The target is YddM, a putative HTH-type transcriptional regulator from Eubacteriales, and the sequence shown may be a single domain of it. Its site combines a short strand with neighbouring loops and helices.

Target sequence: MNKLEYQELIAFHPGYYVKDYIDEQGITQEELAKRLQTTPKYISDLVNGRINLTDEMVLKLSIVFGTSTKLWLNLNQ

Starting nanobody (VHH): QVQLVETGGGLVQAGGSLRLSCAASGSTFSTYIMGWFRQAPGKEREFVATINRRGTVTYYADSVKGRFTISRDNGKNMVYLQMHSLKPEDTAIYYCAAGSDVGDSGFVLFAYWGQGTQVTVSS

Backbone model:
Amino acid sequence: MNKLEYQELIAFHPGYYVKDYIDEQGITQEELAKRLQTTPKYISDLVNGRINLTDEMVLKLSIVFGTSTKLWLNLNQ
Amino acid sequence: QVQLVETGGGLVQAGGSLRLSCAASGSTFSTYIMGWFRQAPGKEREFVATINRRGTVTYYADSVKGRFTISRDNGKNMVYLQMHSLKPEDTAIYYCAAGSDVGDSGFVLFAYWGQGTQVTVSS
């Protein structure tokens, strides 16, 4: 063992990851709400950390973003 | 790999402002999630702020929301922390860090760190 490296593991609110994904996809919160068949208010509340994901929304997010459901389930814990 | 060097720390009066800079080496800078952390004497290192790869999405610790702004300039390989309304409780060594996603775990691993810069806020 030649060197010790400092590391930090950080879990952010699911809303951060939603914002990051829609930014990378080039879509708006309103467009995401349409794709998820939910309201713009729900998406706004989620991305600002005011509410958590529902089980239904975990599945929908995985489909819309093409991610595993495991990611969203872990963030919802 | 990325190497990080923080500058801009110093002594400032409560209510004052300070801007920290973090210079990153390497053309792969834009591939990292960047963050600022701080460590006060006798305390654990704590999260302050993070910014995504594109510089468009930010997240802050509750204790600094509305007072601190993280930003990045991928053309200059720079990360900044603009601090306003500083309090004595903000006194700490401030570290710039680079991280990436850990698979599907939901965590970001900040594995690359600068040496830190001291910020001292006097009452």
């Amino acid at each position: 063992m030649n060197k010790l490296e400092y590391q930090e593991l950080i879990a952010f609110h699911p809303g951060y990851y939603v914002k990051d994904y829609i930014d990378e996809q080039g879509i708006t919160q309103e467009e995401l709400a349409k794709r998820l068949q939910t309201t713009p208010k729900y998406i706004s509340d989620l991305v600002n950390g005011r509410i958590n994901l529902t089980d239904e929304m975990v599945l929908k997010l995985s489909i819309v973003f093409g991610t595993s459901t495991k990611l969203w389930l872990n963030l919802n814990q | 790999q990325v190497q990080l060097v923080e500058t801009g720390g110093g002594l400032v009066q409560a209510g004052g402002s300070l801007r920290l800079s973090c210079a990153a080496s390497g053309s792969t800078f834009s591939t990292y999630i960047m963050g600022w952390f701080r460590q006060a004497p006798g305390k654990e290192r704590e999260f302050v702020a993070t910014i995504n790869r594109r510089g468009t999405v930010t997240y802050y610790a509750d204790s600094v929301k509305g007072r601190f702004t993280i930003s990045r300039d991928n053309g200059k390989n720079m990360v900044y922390l603009q601090m306003h309304s500083l309090k004595p409780e903000d006194t700490a060594i401030y570290y710039c860090a680079a991280g990436s996603d850990v698979g599907d775990s939901g965590f970001v691993l900040f594995a690359y760190w600068g040496q830190g810069t001291q910020v001292t806020v006097s009452s």

On the target, the strand runs from Glu8 to Ile10 and leads into a loop bearing Phe12. The helices present Tyr16, Tyr17, the acidic Asp20, Asp23 and Glu24, and, further along the chain, Leu71 and Asn74.

Every statement about binding here comes from a computed assessment of a modelled structure, and nothing is measured. Each mutant is built on the current lead, initially the starting nanobody. Numbering is sequential along each chain, and residues belong to the nanobody unless marked as the target's.

## Mutant 1

With Ser105Thr and Phe110Val, both in CDR3, computed binding goes down. One swap adds a methyl group beside a hydroxyl, and the other trades an aromatic ring for a small branched side chain. Neither the start nor the mutant is placed reliably on the target, so contacts cannot explain the result.

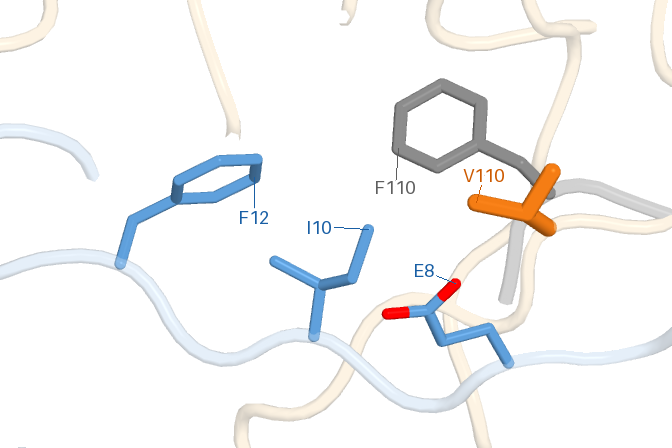
Phe110Val near target Glu8, Ile10 and Phe12, with the old side chain gray, the new one orange and target residues blue. Dashes in these pictures mark polar contacts in a single prediction; the description keeps to bonds found in a majority of the models.

## Mutant 2

Asn52His in CDR2 and Val108Ile in CDR3 are together predicted to weaken binding. Each enlarges a side chain while keeping its broadly polar or hydrophobic character. The pose remains uncertain, leaving the cause open.

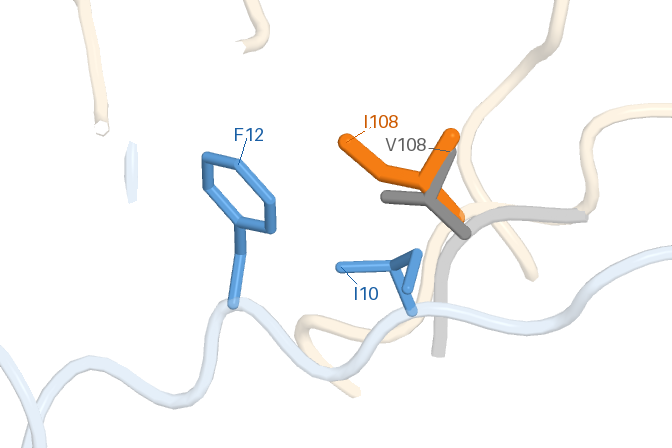
Val108Ile beside target Ile10 and Phe12, with the old binder overlaid on the new pose.

## Mutant 3

The CDR2 swaps Asn52Thr, Thr56Arg and Tyr59Met join Phe110Tyr in CDR3, and predicted affinity falls. CDR2 gains a positive charge and loses a ring, while CDR3 gains a hydroxyl. No dependable contacts indicate which change matters.

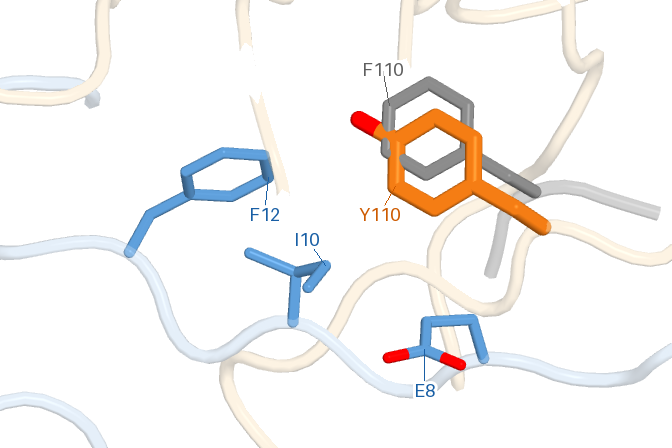
Phe110Tyr with target Glu8, Ile10 and Phe12.

## Mutant 4

Combining Ile33Leu in CDR1, Asn52Val and Tyr59His in CDR2, and Phe107Met in CDR3 is expected to hurt. Position 52 loses its hydrogen-bonding amide and position 107 its ring, but the model is again too uncertain to interpret. The starting nanobody remains the current lead.

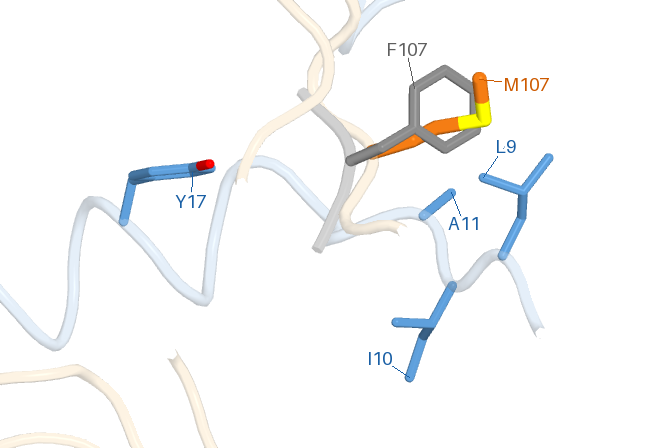
Phe107Met among target Leu9, Ile10, Ala11 and Tyr17.

## Mutant 5

With Asp101Leu and Ser105Thr in CDR3, computed binding goes up, and this mutant becomes the current lead. A credible pose now emerges: Leu101 rests against target Tyr17, and Thr105 makes a backbone hydrogen bond to target Asn74.

Leucine plausibly suits the aromatic surface better than aspartate, whose charge is costly to remove from water. Neither swap is tested alone, however.

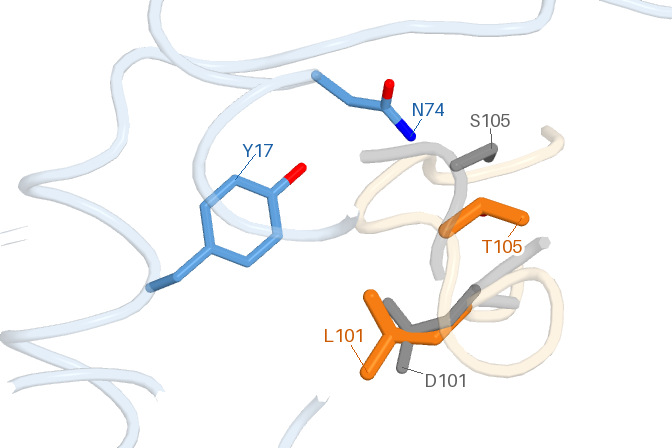
Ser105Thr and Asp101Leu with target Tyr17 and Asn74.

## Mutant 6

Thr58Tyr and Tyr59Lys alter adjacent CDR2 positions, and predicted affinity falls sharply. In the current lead, Thr58 only grazes target Tyr16, whereas Tyr59 lies against target Phe12, His13 and Tyr16. The mutant has no reliable placement. A flexible, charged lysine is probably a poor substitute in this aromatic cluster, though added bulk at 58 may contribute.

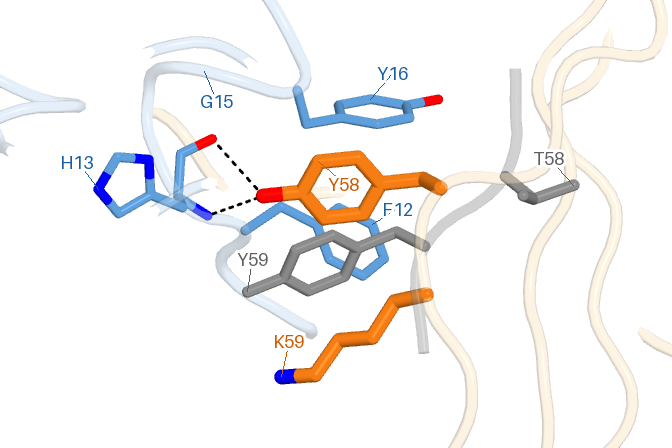
Thr58Tyr and Tyr59Lys near target Phe12, His13 and Tyr16.

## Mutant 7

Phe107Tyr and Phe110Tyr in CDR3 are together predicted to strengthen binding, and both are carried forward. Like the phenylalanine before it, Tyr110 pairs its backbone with that of target Glu8 and covers target Ile10 and Phe12. Tyr107 stays against target Leu9 and Ala11 but leaves target Asn74, while Thr50 loses contact with target Tyr16.

The hydroxyls may suit partly exposed ring edges, but the contacts do not explain the gain.

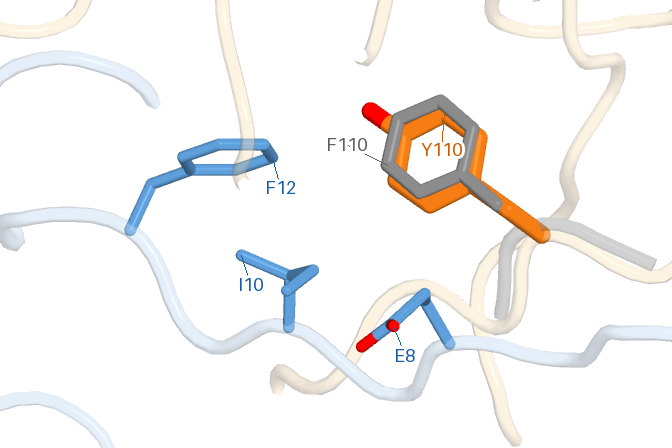
Phe110Tyr alongside target Glu8, Ile10 and Phe12.

## Mutant 8

Ile51Phe and Arg53Gly in CDR2, with Leu109Pro and Tyr110Arg in CDR3, are expected to hurt severely. In the current lead, Ile51 skims target Tyr16, Arg53 forms a salt bridge with target Glu24, and Leu109 and Tyr110 lie along the target strand.

The mutant's pose is unresolved. Glycine cannot make the salt bridge, proline may distort the paired backbone, and arginine removes the ring over target Ile10 and Phe12. Any of these could contribute.

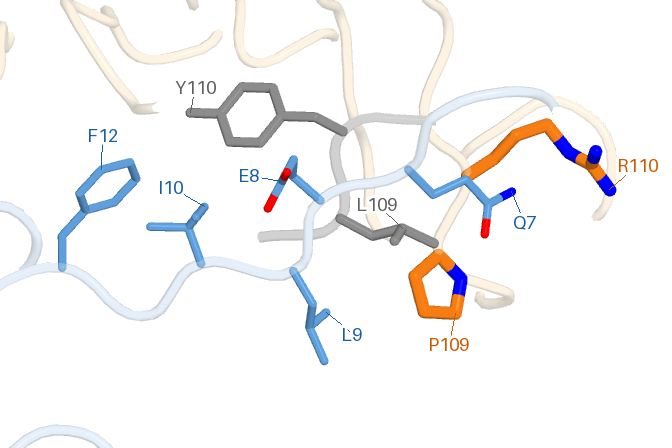
Leu109Pro and Tyr110Arg overlaid on the earlier pose, with target Gln7 to Ile10 and Phe12.

## Mutant 9

When CDR3 takes Asp104Pro and Tyr107Gln, computed binding goes down. Asp104 in the current lead hydrogen-bonds to target Ser68, and Tyr107 contacts target Leu9 and Ala11. The mutant cannot be placed with confidence. Proline removes the polar side chain and stiffens the loop, while glutamine offers less hydrophobic surface, so either may be responsible.

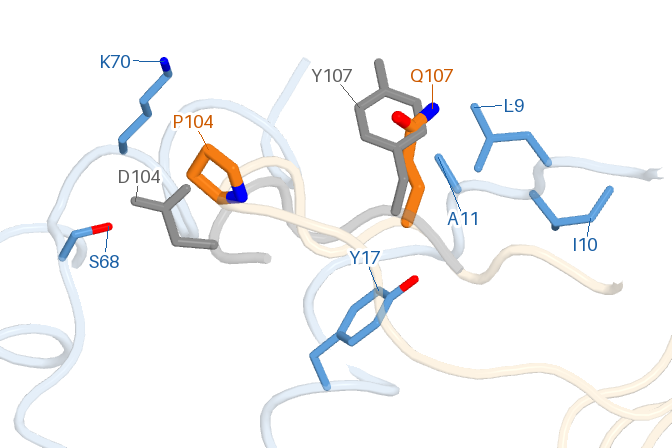
Tyr107Gln and Asp104Pro with target Leu9 to Ala11, Tyr17, Ser68 and Lys70.

## Mutant 10

The CDR2 pair Arg54His and Val57Leu is predicted to weaken binding greatly. Before the swaps, Arg54 forms a salt bridge with target Asp23, and Val57 nestles against target Tyr16, Lys19 and Asp23. Afterwards the pose is uncertain. Histidine, shorter and mostly neutral, is unlikely to maintain the charge pair, and leucine may crowd the helix.

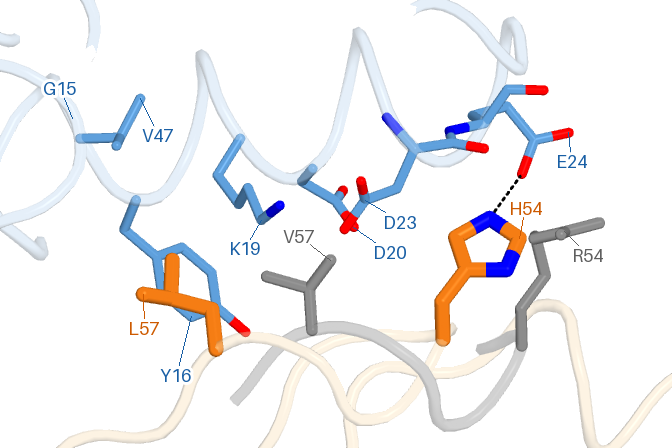
Val57Leu and Arg54His near target Tyr16, Lys19, Asp20, Asp23 and Glu24.

## Mutant 11

With Thr31Ser and Ile33Tyr in CDR1, plus Val102Ile and Tyr110Phe in CDR3, predicted affinity falls. Whereas Ile33 only brushes target Tyr16, Tyr33 lies against target Tyr16 and Asp20 and hydrogen-bonds to the latter. Asn52 and Leu101 also gain contacts, and those at the other swapped positions are unchanged.

These contacts do not account for the decline, a reminder that a busier interface need not be predicted to bind better.

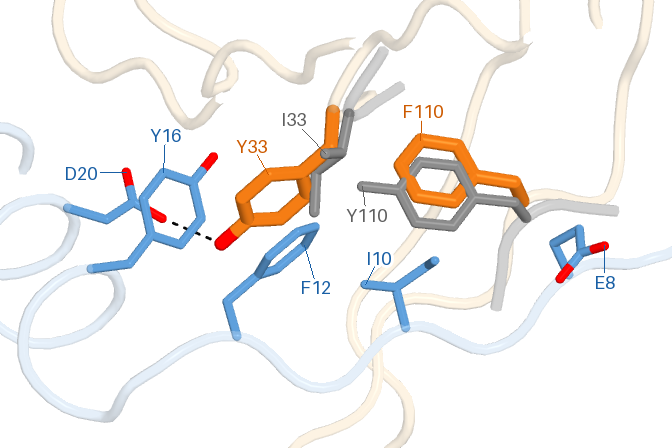
Tyr110Phe and Ile33Tyr with target Glu8, Ile10, Phe12, Tyr16 and Asp20.

## Mutant 12

With Thr31Ser and Ile33Arg in CDR1, Thr56Asn in CDR2 and Val102Asp in CDR3, predicted affinity rises, and all four enter the current lead. Arg33 replaces a glancing contact on target Tyr16 with a salt bridge to target Asp20. Asn56 preserves threonine's hydrogen bond to target Asp23. Ser31 has no lasting contact, and position 102 shifts its light touch from target Leu9 to target Leu71.

Elsewhere, Asn52 gains a hydrogen bond to target Asp23, Thr50 meets target Tyr16 and Arg54 meets target Glu24, while Asp104 loses its bond to target Ser68. Better charge matching with the acidic helix is a plausible explanation, although Arg33 is not tested alone.

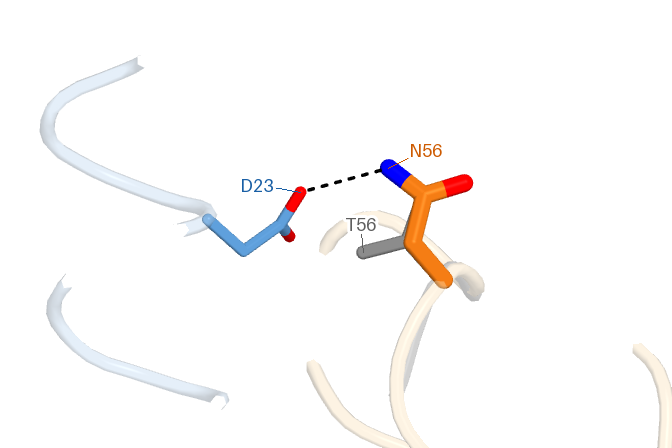
Thr56Asn beside target Asp23.

## Mutant 13

Leu101Pro, Asp102Ile, Thr105Ser and Tyr110Phe reshape CDR3, and computed binding goes down steeply. Pro101 gives up leucine's contact with target Tyr17, and Arg54 parts from target Glu24. Phe110 keeps the contacts of tyrosine.

New interactions fail to compensate: Ile102 settles against target Leu9, Ser105 makes a backbone hydrogen bond to target Asn74, and Asp104 bonds to target Ser68. Lost packing or a constrained backbone at 101 may underlie the drop.

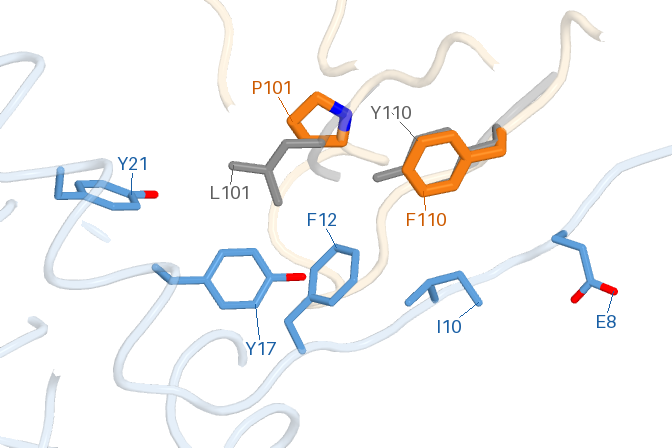
Tyr110Phe and Leu101Pro with target Glu8, Ile10, Phe12, Tyr17 and Tyr21.

## Mutant 14

Together, Asp104Met and Val108Leu in CDR3 are expected to hurt greatly. Asp104 lightly touches target Ser68, Lys70, Leu71 and Asn74, whereas Met104 finds no stable partner. Leu108 retains valine's backbone pairing with target Ile10 and its contact with target Phe12. Tyr107 reaches target Leu75, and Arg54 leaves target Glu24.

These modest shifts explain the large loss poorly. A negative charge near target Lys70, or valine's preference for strand geometry, may matter.

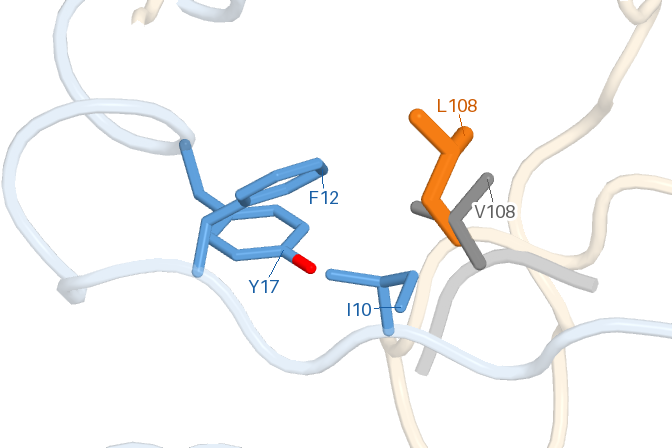
Val108Leu near target Ile10, Phe12 and Tyr17.

## Mutant 15

The CDR3 swaps Tyr107Gln and Tyr110Phe are jointly predicted to weaken binding. Gln107 still contacts target Leu9 and Ala11 and adds target Ile10. Phe110 keeps the backbone bond to target Glu8 and the contact with target Ile10, but loses target Phe12. That lost aromatic contact, or a polar amide on a hydrophobic patch, could explain the decline.

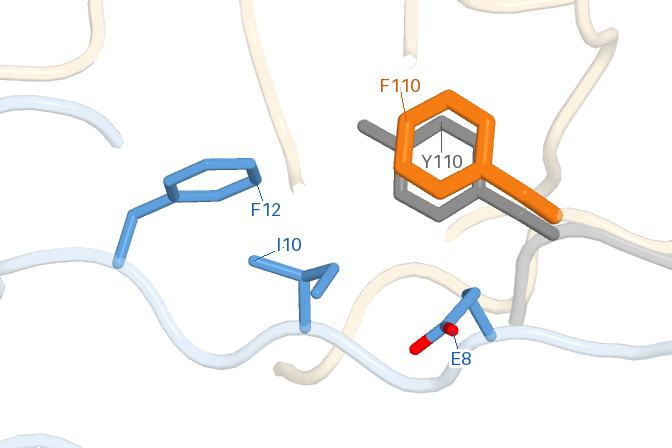
Tyr110Phe with target Glu8, Ile10 and Phe12.

## Mutant 16

After Leu109Tyr and Tyr110Leu in CDR3, predicted affinity falls sharply. Position 109 keeps target Leu9 but loses target Gln7. Leu110 maintains the backbone pairing and rests against target Glu8 and Ile10, no longer reaching target Phe12.

The changes spread to the framework, where Phe37 leaves target Glu8 and Trp113 loses its hydrogen bond to the backbone of target Tyr6. Arg54 also separates from target Glu24. Moving the ring back one position appears to unsettle the wider interface.

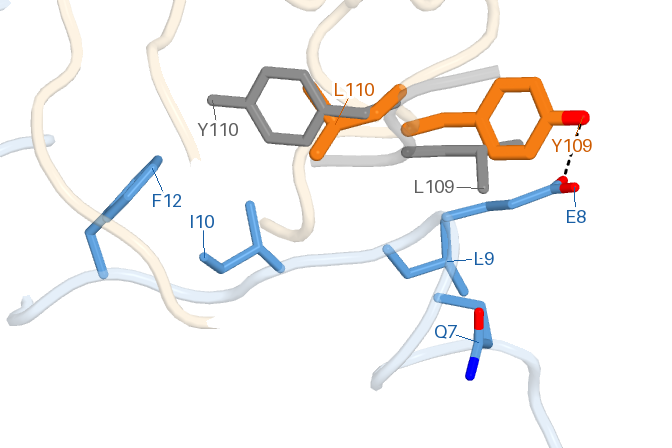
Tyr110Leu and Leu109Tyr along target Gln7 to Ile10 and Phe12.

## Mutant 17

With Tyr107Arg and Tyr110Phe in CDR3, computed binding goes down by a wide margin. Arg107 holds target Leu9 but loses target Ala11. Phe110 only grazes target Tyr6 and Glu8, with the backbone bond and hydrophobic contacts gone, while Val57 gains target Asp20.

Phe110 keeps its backbone pairing in other mutants, which suggests that arginine at 107, alone or in this combination, disturbs the strand.

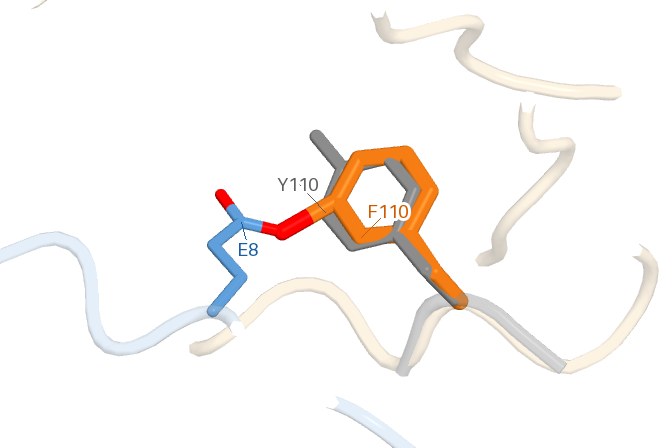
Tyr110Phe near target Glu8, with the old binder overlaid on the new pose.

## Mutant 18

Leu109Thr and Tyr112Asp in CDR3 are together expected to help, and both join the current lead. Thr109 keeps leucine's contacts with target Gln7 and Leu9. Asp112 gives up tyrosine's contact with target Leu4 and finds no steady replacement, but Tyr107 now meets target Ile10 and Ala111 meets target Gln7.

Threonine favors extended backbones, and less bulk at either position may let the strands settle closer. The two effects cannot be separated.

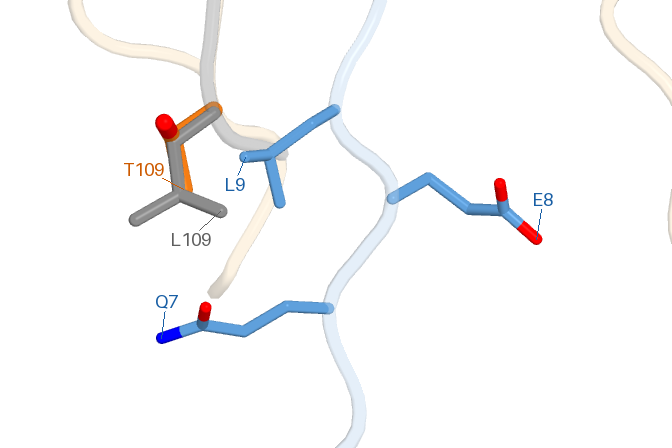
Leu109Thr beside target Gln7, Glu8 and Leu9.

## The resulting design

Mutant 18 is the best design overall, with predicted binding far above that of the start and a modelled interface of moderate confidence. It carries Thr31Ser, Ile33Arg, Thr56Asn, Asp101Leu, Val102Asp, Ser105Thr, Phe107Tyr, Leu109Thr, Phe110Tyr and Tyr112Asp.

Final sequence: QVQLVETGGGLVQAGGSLRLSCAASGSTFSSYRMGWFRQAPGKEREFVATINRRGNVTYYADSVKGRFTISRDNGKNMVYLQMHSLKPEDTAIYYCAAGSLDGDTGYVTYADWGQGTQVTVSS

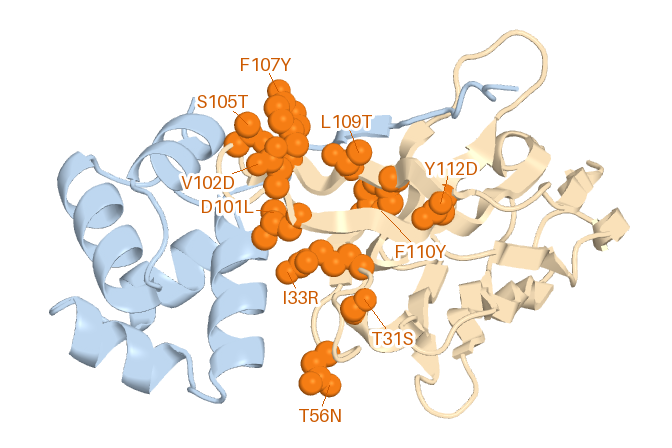
The final complex, with the target pale blue, the binder pale orange and side chains that differ from the start as orange spheres.

## What the predictions favor

Because every mutant combines swaps, preferences at single positions are inferences. Along the target strand, the predictions favor an extended CDR3 in which Val108 and Tyr110 pair their backbones with target Ile10 and Glu8. Tyrosine suits 107 and 110, a compact threonine suits 109, and leucine at 101 covers target Tyr17. Tyr59 and Thr50 meet target Phe12 and Tyr16, while framework Phe37, Arg45, Phe47 and Trp113 flank the strand and its adjoining loops.

Against the acidic helix, the predictions favor arginines at 33, 53 and 54, paired respectively with target Asp20, Glu24 and Asp23. Hydrogen-bonding side chains at 52 and 56 and a small hydrophobic residue at 57 complete this face.

The changes to avoid are those that accompany lower predicted affinity: proline at 101, 104 or 109, loss of the rings at 59, 107 or 110, and removal of the CDR2 arginines. Methionine at 104, extra bulk at 57, 108 or 109, and a return to phenylalanine at 110 warrant the same caution.